# Side-chain replacements in a minibinder against D-stereospecific aminopeptidase

The target was a D-stereospecific aminopeptidase from Bacillota. At the site covered by the starting design, an 83-residue minibinder, it presented a patch of aromatic and proline side chains bordered by charged residues.

Target sequence: MKVFISADIEGTAVTATREGCRPGEFEYERSRKEMTAEVVAAAEGARAAGAELVVVKDAHGPGLNILPEELPEYVQLIRSWSGSPEMMVEGLDSSFDAAFFVGYHNAAGEGGNALSHTINGGVVHRITVNGQPASEFLIYSWMAAWYGVPSVLLTGDKTLCEVGAELHPSLVTVPVKDDVGGRSQGLSPVLAHRRIREGAERAVKQDLSAARITLPEHFRVELTYKSHRDAYTKGFYPGAERVDAMTLAYETGDWYEANRFLLFAI

Starting binder sequence: MSEEEKKRRRDDFLDVLAKVLRFLRYHLPYASEEAFEELRDESRENFEKVLGIDSEELEDILDDMKEEPADDIFARLMQLYQR

The two are predicted to dock like this:
């Protein structure tokens, strides 16, 4: 059994500030240690349920946050970025049996995480897909579905987990963070790790086919920028529609092509 | 051109562009002059093949890559592709 983990940092129990998510800045070392520990907890839960290999994508910022020396011998770590449309699930393919999303956070324009954003908080004001707000979890769990891989674990923001559980009854969710405005309220790391480990084990032991996401037949991605200059520049992407001065739309029947649009547009 | 051929041409162009933008955004600040020149020459060959042209405008864009913001290079290459 092979399990893929996409790991972000803003949805972990201890992160509260943008500086704490940036290498070399205040509190970053605490944040990367927690990100690493939550990934290890998820990997341990998967291993307890029979996973032989766990592949982890470090999916935050430069992709160099997780401490490799802390990883169990059955974990392989993907660091940095190749520039492919898979982005936060780079390395995932149809050979995997299950996907986990660890340390994930709410979408641009949504509350529930002090740092809510989608892909790039400096560029993106909001993304919607078929009229619904697009979190990174939505985008990259749909990329997993494109490969036929079920998404079985989501850890992170309480409200993101609530939305995920409502949309996907088979998704195991582990909320570790419940933010209001700039205030961050997280579980103790000890409790967060235990719940993630237990949740990961439960997630892998379920009927994995029940956790497959059925993709829509068509996709309309609307990307609203924070800058009209970015909207103008990126609007040269082939097939992009200029909705207004701040917003591009892209329509496709292939979620991989939607991800390609996002790769170049953001 | 068939719809399949149009998609292949677009995909080939975007693949070359992705490699260029990755270099400009993440590697250029640390790249030697030789590494930049190698990327530029390889990119020229790849873009000429995909676009089916040998143009002075492409040369100007590739020469400007070292000094101009990556987003401006993106826009210029996309405009060239769309012609």
């Amino acid at each position: 059994m092979k399990v893929f983990i996409s790991a972000d940092i803003e949805g972990t129990a201890v992160t509260a500030t943008r500086e704490g998510c940036r290498p070399g800045e205040f509190e970053y070392e605490r944040s990367r240690k927690e990100m690493t520990a939550e990934v290890v907890a998820a990997a341990e839960g998967a291993r307890a349920a029979g996973a032989e290999l766990v592949v982890v994508k470090d999916a935050h910022g430069p992709g160099l946050n997780i401490l490799p020396e802390e990883l169990p011998e059955y974990v392989q770590l993907i660091r940095s970025w190749s520039g492919s449309p898979e982005m936060m699930v780079e390395g995932l393919d149809s050979s995997f049996d299950a996907a986990f999303f660890v340390g994930y956070h709410n979408a641009a324009g949504e509350g529930g995480n002090a740092l809510s954003h989608t892909i790039n908080g400096g560029v993106v004001h909001r993304i919607t897909v078929n009229g619904q707000p697009a979190s990174e979890f939505l985008i990259y769990s749909w990329m997993a579905a494109w490969y036929g891989v079920p998404s079985v674990l989501l850890t992170g923001d309480k409200t993101l987990c609530e939305v995920g559980a409502e949309l996907h009854p088979s998704l195991v969710t582990v909320p570790v963070k419940d933010d209001v405005g700039g205030r961050s309220q997280g579980l103790s790391p000890v409790l967060a790790h235990r719940r993630i480990r237990e949740g990961a084990e439960r997630a892998v032991k379920q009927d994995l086919s029940a956790a497959r996401i059925t993709l829509p037949e068509h996709f309309r991605v609307e990307l609203t920028y924070k800058s009209h200059r970015d909207a103008y520049t990126k609007g040269f992407y082939p097939g992009a529609e200029r909705v207004d001065a701040m917003t591009l739309a892209y329509e496709t029947g292939d979620w991989y092509e939607a991800n390609r649009f996002l790769l170049f547009a953001i | 051109m068939s719809e399949e051929e149009k998609k292949r041409r677009r995909d080939d162009f975007l693949d070359v562009l992705a490699k260029v933008l990755r270099f400009l955004r993440y590697h250029l600040p640390y790249a030697s002059e030789e590494a930049f020149e190698e990327l530029r020459d390889e990119s020229r060959e790849n873009f000429e093949k995909v676009l089916g042209i040998d143009s002075e405008e492409l040369e100007d864009i590739l020469d400007d890559m070292k000094e101009e913001p990556a987003d401006d290079i993106f826009a210029r290459l996309m405009q060239l592709y769309q012609r």

On binder helix 1, L14, L17, A18 and L21 gathered around target F264, while K7, R10 and D15 formed salt bridges with target E257 or R260. Helix 4 lay against target T233, K234, F236, Y237 and P238.

All structures and effects were computed rather than measured, with each effect derived by comparing predicted interfaces. Each step was made on the working design, the best variant up to that point, and judged against it.

## Step 1: D to S at position 71

Replacing binder D71 with S left predicted binding about the same. The aspartate, on helix 4, had formed a salt bridge with target K234 but also sat near the like charge of target D230. Serine had neither interaction and only grazed target T233, so the lost attraction and the relieved repulsion may have cancelled. D71 was retained.

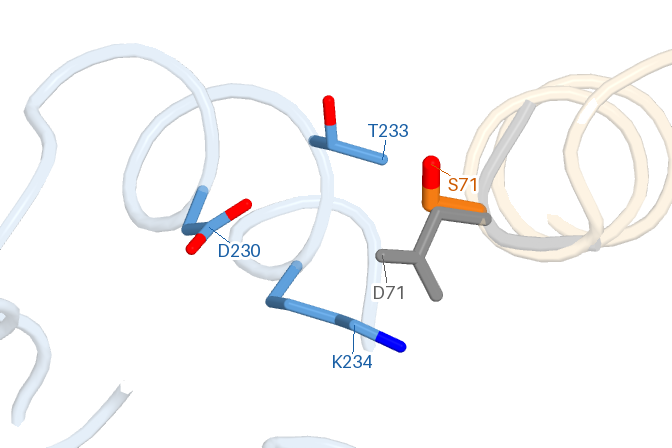
D to S at position 71, with the old side chain in gray, the new one in orange, and target D230, T233 and K234 in blue. Here and below, any dashes link polar atoms that lie close in one sampled model; some don't hold up in repeat predictions, and the text doesn't count them.

## Step 2: R to T at position 22

R to T at position 22, on helix 1, was predicted to strengthen binding greatly. Arginine had made only glancing contact with target W81 and S82, whereas threonine packed against both and against G83. Binder Y26 also came to rest on W81. A compact side chain probably let the helix settle against this target loop. The variant became the working design.

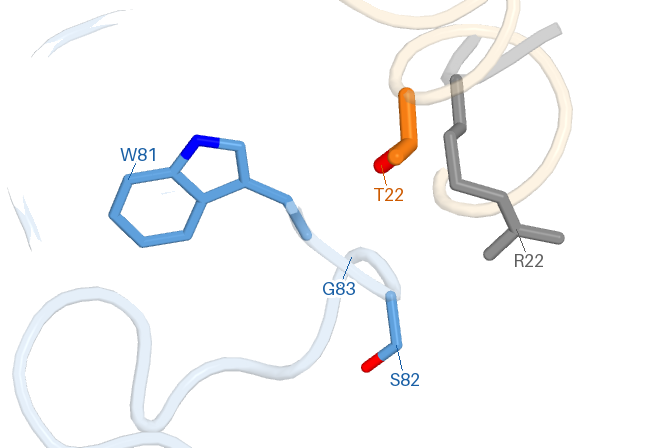
R to T at position 22, beside target W81, S82 and G83.

## Step 3: L to F at position 14

Predicted binding weakened sharply with L to F at position 14. Leucine had packed from helix 1 against target Y237 and F264, and phenylalanine reached P238 and R260 as well. However, binder R10 lost its contact with P238, and binder F74 lost Y237. The larger ring apparently made its extra contacts by crowding its neighbours. L14 stayed.

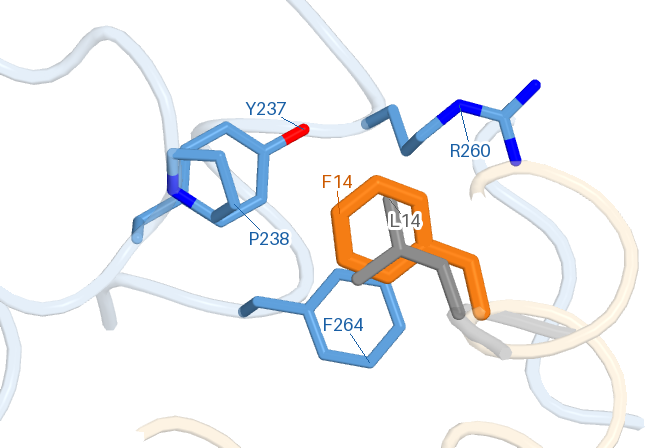
L to F at position 14, among target Y237, P238, R260 and F264.

## Step 4: D to E at position 72

D to E at position 72 made no appreciable difference to predicted binding. The helix 4 aspartate had no consistent partner on the target, and the longer glutamate merely brushed target R229, as expected at the edge of an interface. The replacement was not kept.

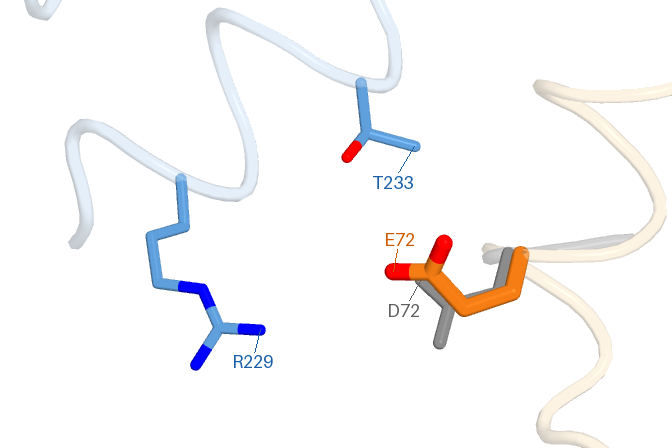
D to E at position 72, with target R229 and T233.

## Step 5: F to L at position 74

With F to L at position 74, modelled binding held level. The helix 4 phenylalanine had contacted target T233, K234, Y237 and F264, while leucine scarcely reached F264, and binder M78 lost target P238. Gains on helix 1 may have compensated: L14 and L21 packed against target R260 and L263, respectively, and T22 hydrogen-bonded to the backbone of target G83. The working design was unchanged.

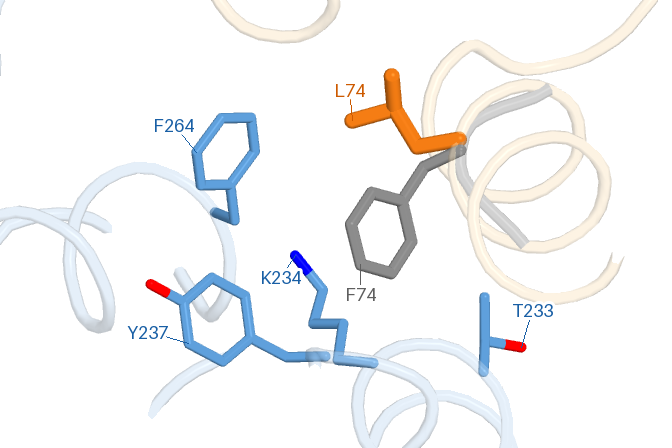
F to L at position 74, with target T233, K234, Y237 and F264.

## Step 6: T to S at position 22

T to S at position 22 was predicted to weaken binding. Serine formed hydrogen bonds to the backbone of target W81 and G83 in place of threonine's packing along W81, S82 and G83. The two side chains differ by one methyl group, which suggested that filling this space was worth more than polar bonds that water could also supply. T22 was retained.

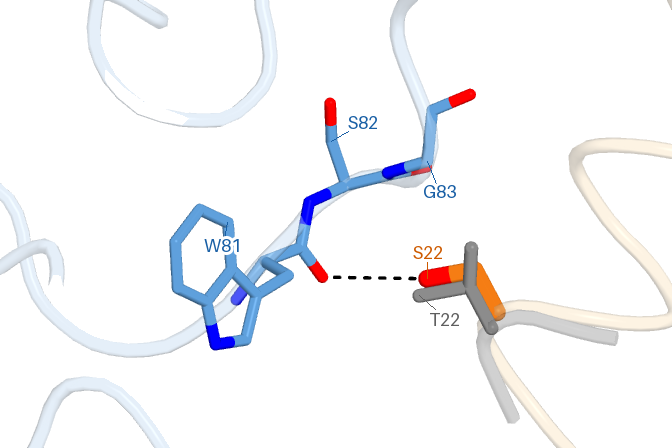
T to S at position 22, beside target W81, S82 and G83.

## Step 7: Q to R at position 79

Exchanging binder Q79 for R had essentially no effect on predicted binding. Both side chains extended from helix 4 to lie against target F236. Each has a run of methylene groups that can rest on an aromatic ring, which may explain why the added charge mattered little. Q79 remained.

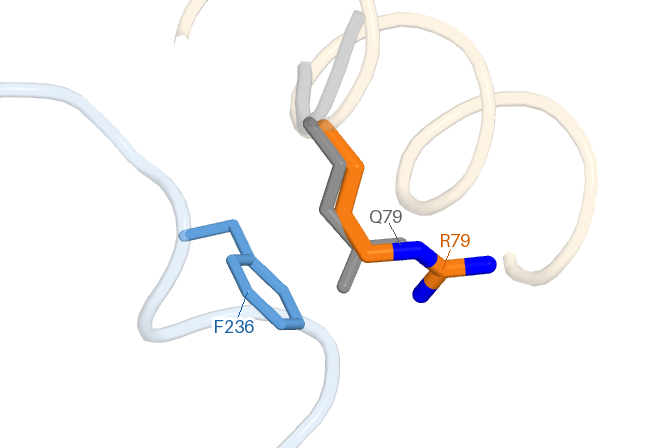
Q to R at position 79, next to target F236.

## Step 8: F to I at position 74

F to I at position 74 strengthened predicted binding. Isoleucine gave up the ring's packing against target T233, K234 and Y237 and touched F264 only lightly. Binder L14 gained target R260, L21 gained target L263, and R25 hydrogen-bonded to the backbone of target I266, although binder R10 and M78 lost target P238.

Leucine had caused several of the same shifts without benefit, so removing the ring was not a sufficient explanation. Isoleucine's branching near the backbone may have seated the helices better, but the contacts did not settle this. I74 was carried forward.

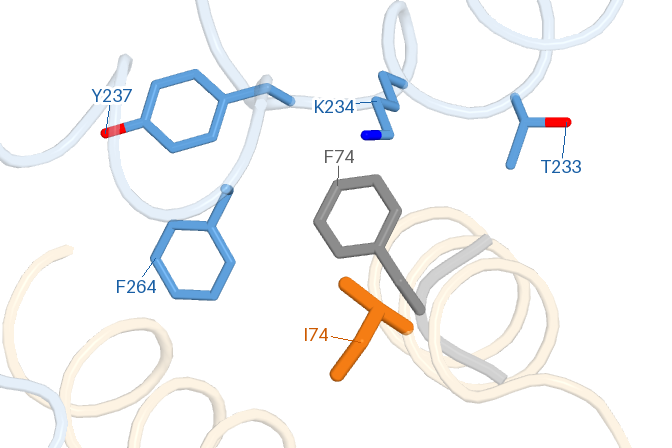
F to I at position 74, with target T233, K234, Y237 and F264.

## Step 9: T to K at position 22

A large weakening of binding was predicted for T to K at position 22. Of threonine's three target partners, W81, S82 and G83, lysine kept only S82, and binder H27 lost its hydrogen bond to the W81 backbone. New contacts from binder R10, R25 and Q82 did not make up the difference. Like arginine, lysine seemed to be a long, charged side chain poorly suited to this loop. The working design kept T22.

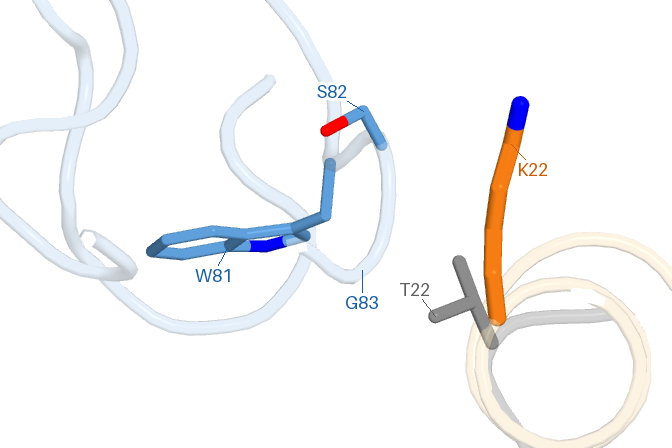
T to K at position 22, beside target W81, S82 and G83.

## Step 10: L to F at position 17 and D to E at position 71

Together, L to F at position 17 and D to E at position 71 were predicted to weaken binding severely. On helix 1, F17 contacted target F264 as leucine had. E71 lost the aspartate's salt bridge to target K234, along with its proximity to D230, and only skimmed K234 and I266. Since serine had shed that bridge harmlessly, crowding at position 17 was a plausible cause, but neither replacement was tested alone. Both were dropped.

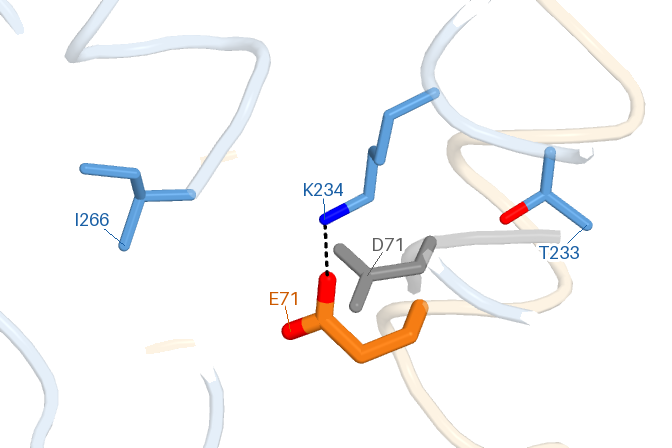
D to E at position 71, with target T233, K234 and I266.

## Step 11: L to A at position 17 and Y to W at position 26

Pairing L to A at position 17 with Y to W at position 26 strengthened binding in the prediction. Alanine still reached target F264. Further along helix 1, tryptophan kept tyrosine's contact with target W81 and extended to the loop residues G61 and P62. Binder M78 and Q82 gained target P238, while L21 lost target L263.

The broader ring may have covered more loop surface, and alanine may have allowed a closer fit, but their contributions could not be separated. Both entered the working design.

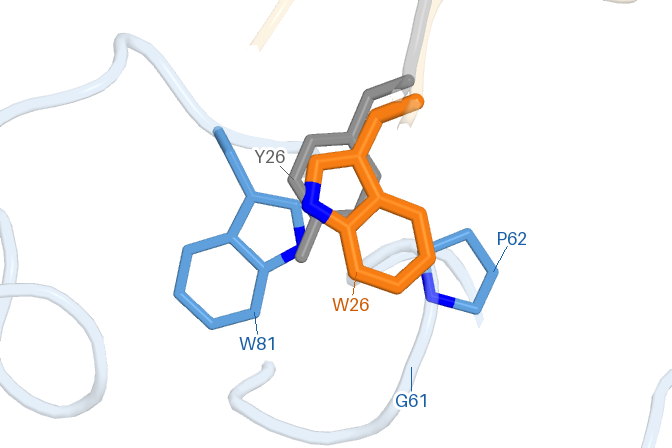
Y to W at position 26, with target G61, P62 and W81.

## Step 12: A to I at position 17

A to I at position 17 was predicted to weaken binding greatly. Isoleucine touched target F264 as alanine had, but neighbouring binder A18 lost that contact, binder Q82 left target P238, and binder D71 again lay near the like charge of target D230. The added bulk probably propped the binder away from the surface. A17 was kept.

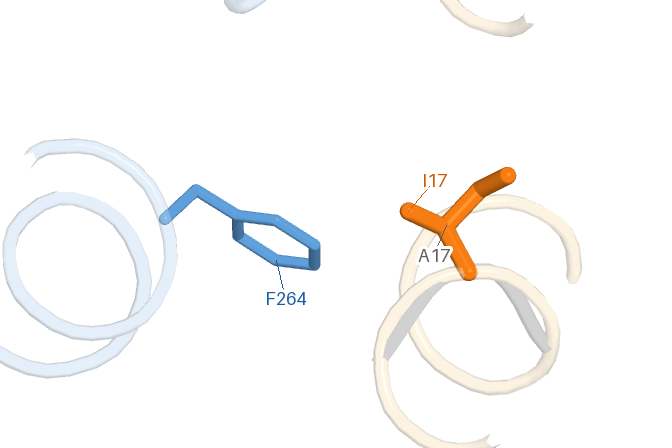
A to I at position 17, next to target F264.

## Step 13: R to F at position 25 and M to I at position 78

Predicted binding weakened when R to F at position 25 was combined with M to I at position 78. On helix 1, R25 had hydrogen-bonded to the backbone of target I266 despite the nearby positive charge of K234, whereas F25 found no lasting contact. On helix 4, I78 kept methionine's contacts with target F236 and P238 but not with Y237 or F264.

Binder A75, Y81 and Q82 also lost packing, although D11 gained a salt bridge with target R260. The missing hydrogen bond, the shorter reach of isoleucine or both could have been responsible. Neither replacement was adopted.

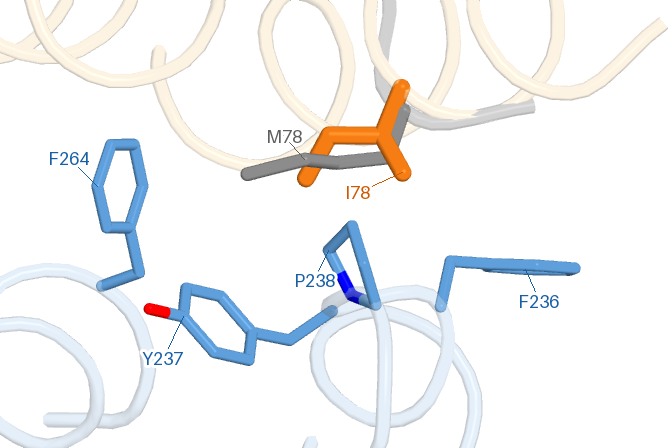
M to I at position 78, among target F236, Y237, P238 and F264.

## Step 14: D to F at position 72

D to F at position 72 was roughly neutral for predicted binding. Phenylalanine packed against target T233, which aspartate had hardly reached, while binder D71 came near the like charge of target D230. As with glutamate, extra contact from this peripheral position appeared to count for little. D72 stayed.

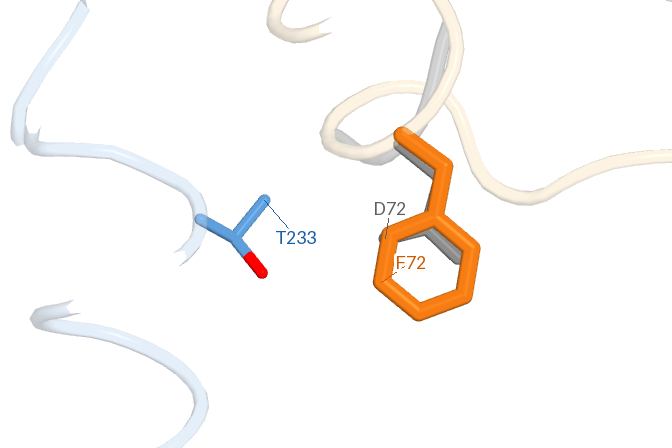
D to F at position 72, next to target T233.

## Step 15: D to E at position 15

Binding was predicted to be about as strong after D to E at position 15 as before. The helix 1 aspartate had formed a salt bridge with target R260, and glutamate made no stable target contact. The bridge therefore seemed to contribute little, as is common for charge pairs exposed to water. D15 was retained.

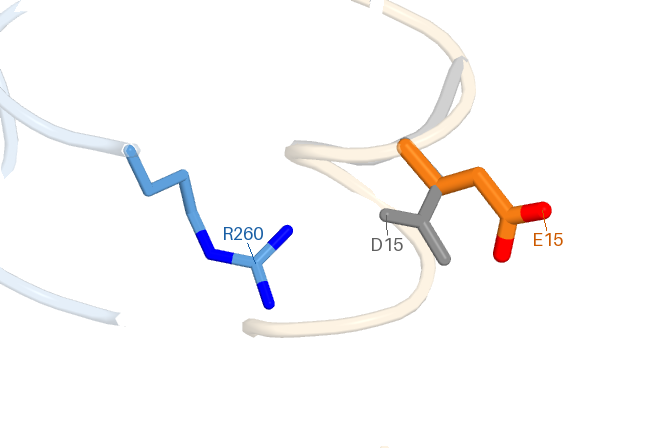
D to E at position 15, with target R260.

## The final design and what the target favored

The best design overall was the one from step 11. It carried L to A at position 17, R to T at position 22, Y to W at position 26 and F to I at position 74. It was predicted to bind far more strongly than the starting design, and its interface was modelled with confidence.

Final binder sequence: MSEEEKKRRRDDFLDVAAKVLTFLRWHLPYASEEAFEELRDESRENFEKVLGIDSEELEDILDDMKEEPADDIIARLMQLYQR

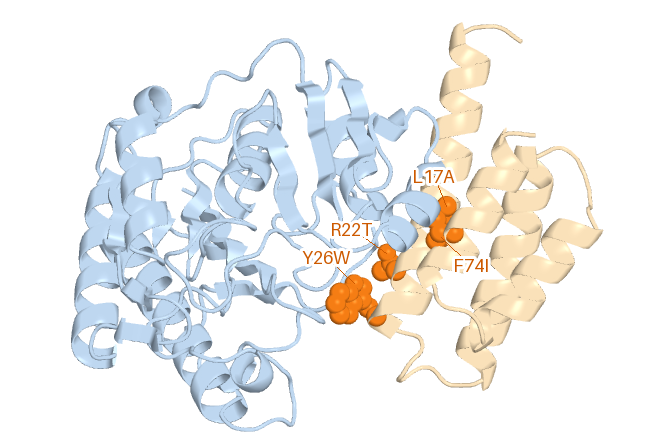
The final complex, with the target in pale blue, the binder in pale orange, and side chains that differ from the start as orange spheres.

The predictions favored a close nonpolar fit around target F264, made by binder L14, A17, A18, L21, I74 and M78. Leucine was preferred to phenylalanine at position 14, alanine to isoleucine at 17, and isoleucine to phenylalanine or leucine at 74. Against the target loop from W81 to G83, they favored threonine at binder position 22, compact but with a methyl group for packing. The best design also had a broad aromatic side chain at 26, a backbone-binding arginine at 25 and a long, flexible methionine at 78, although these positions were varied only in pairs.

Single replacements at the polar binder positions 15, 71, 72 and 79 changed little, even when a salt bridge was lost. The predictions argued against added bulk at 14 or 17, against serine or a long, positively charged residue at 22, and against giving up R25 and M78 together for phenylalanine and isoleucine. Overall, they favored side chains that fitted their space and left their neighbours in contact with the target.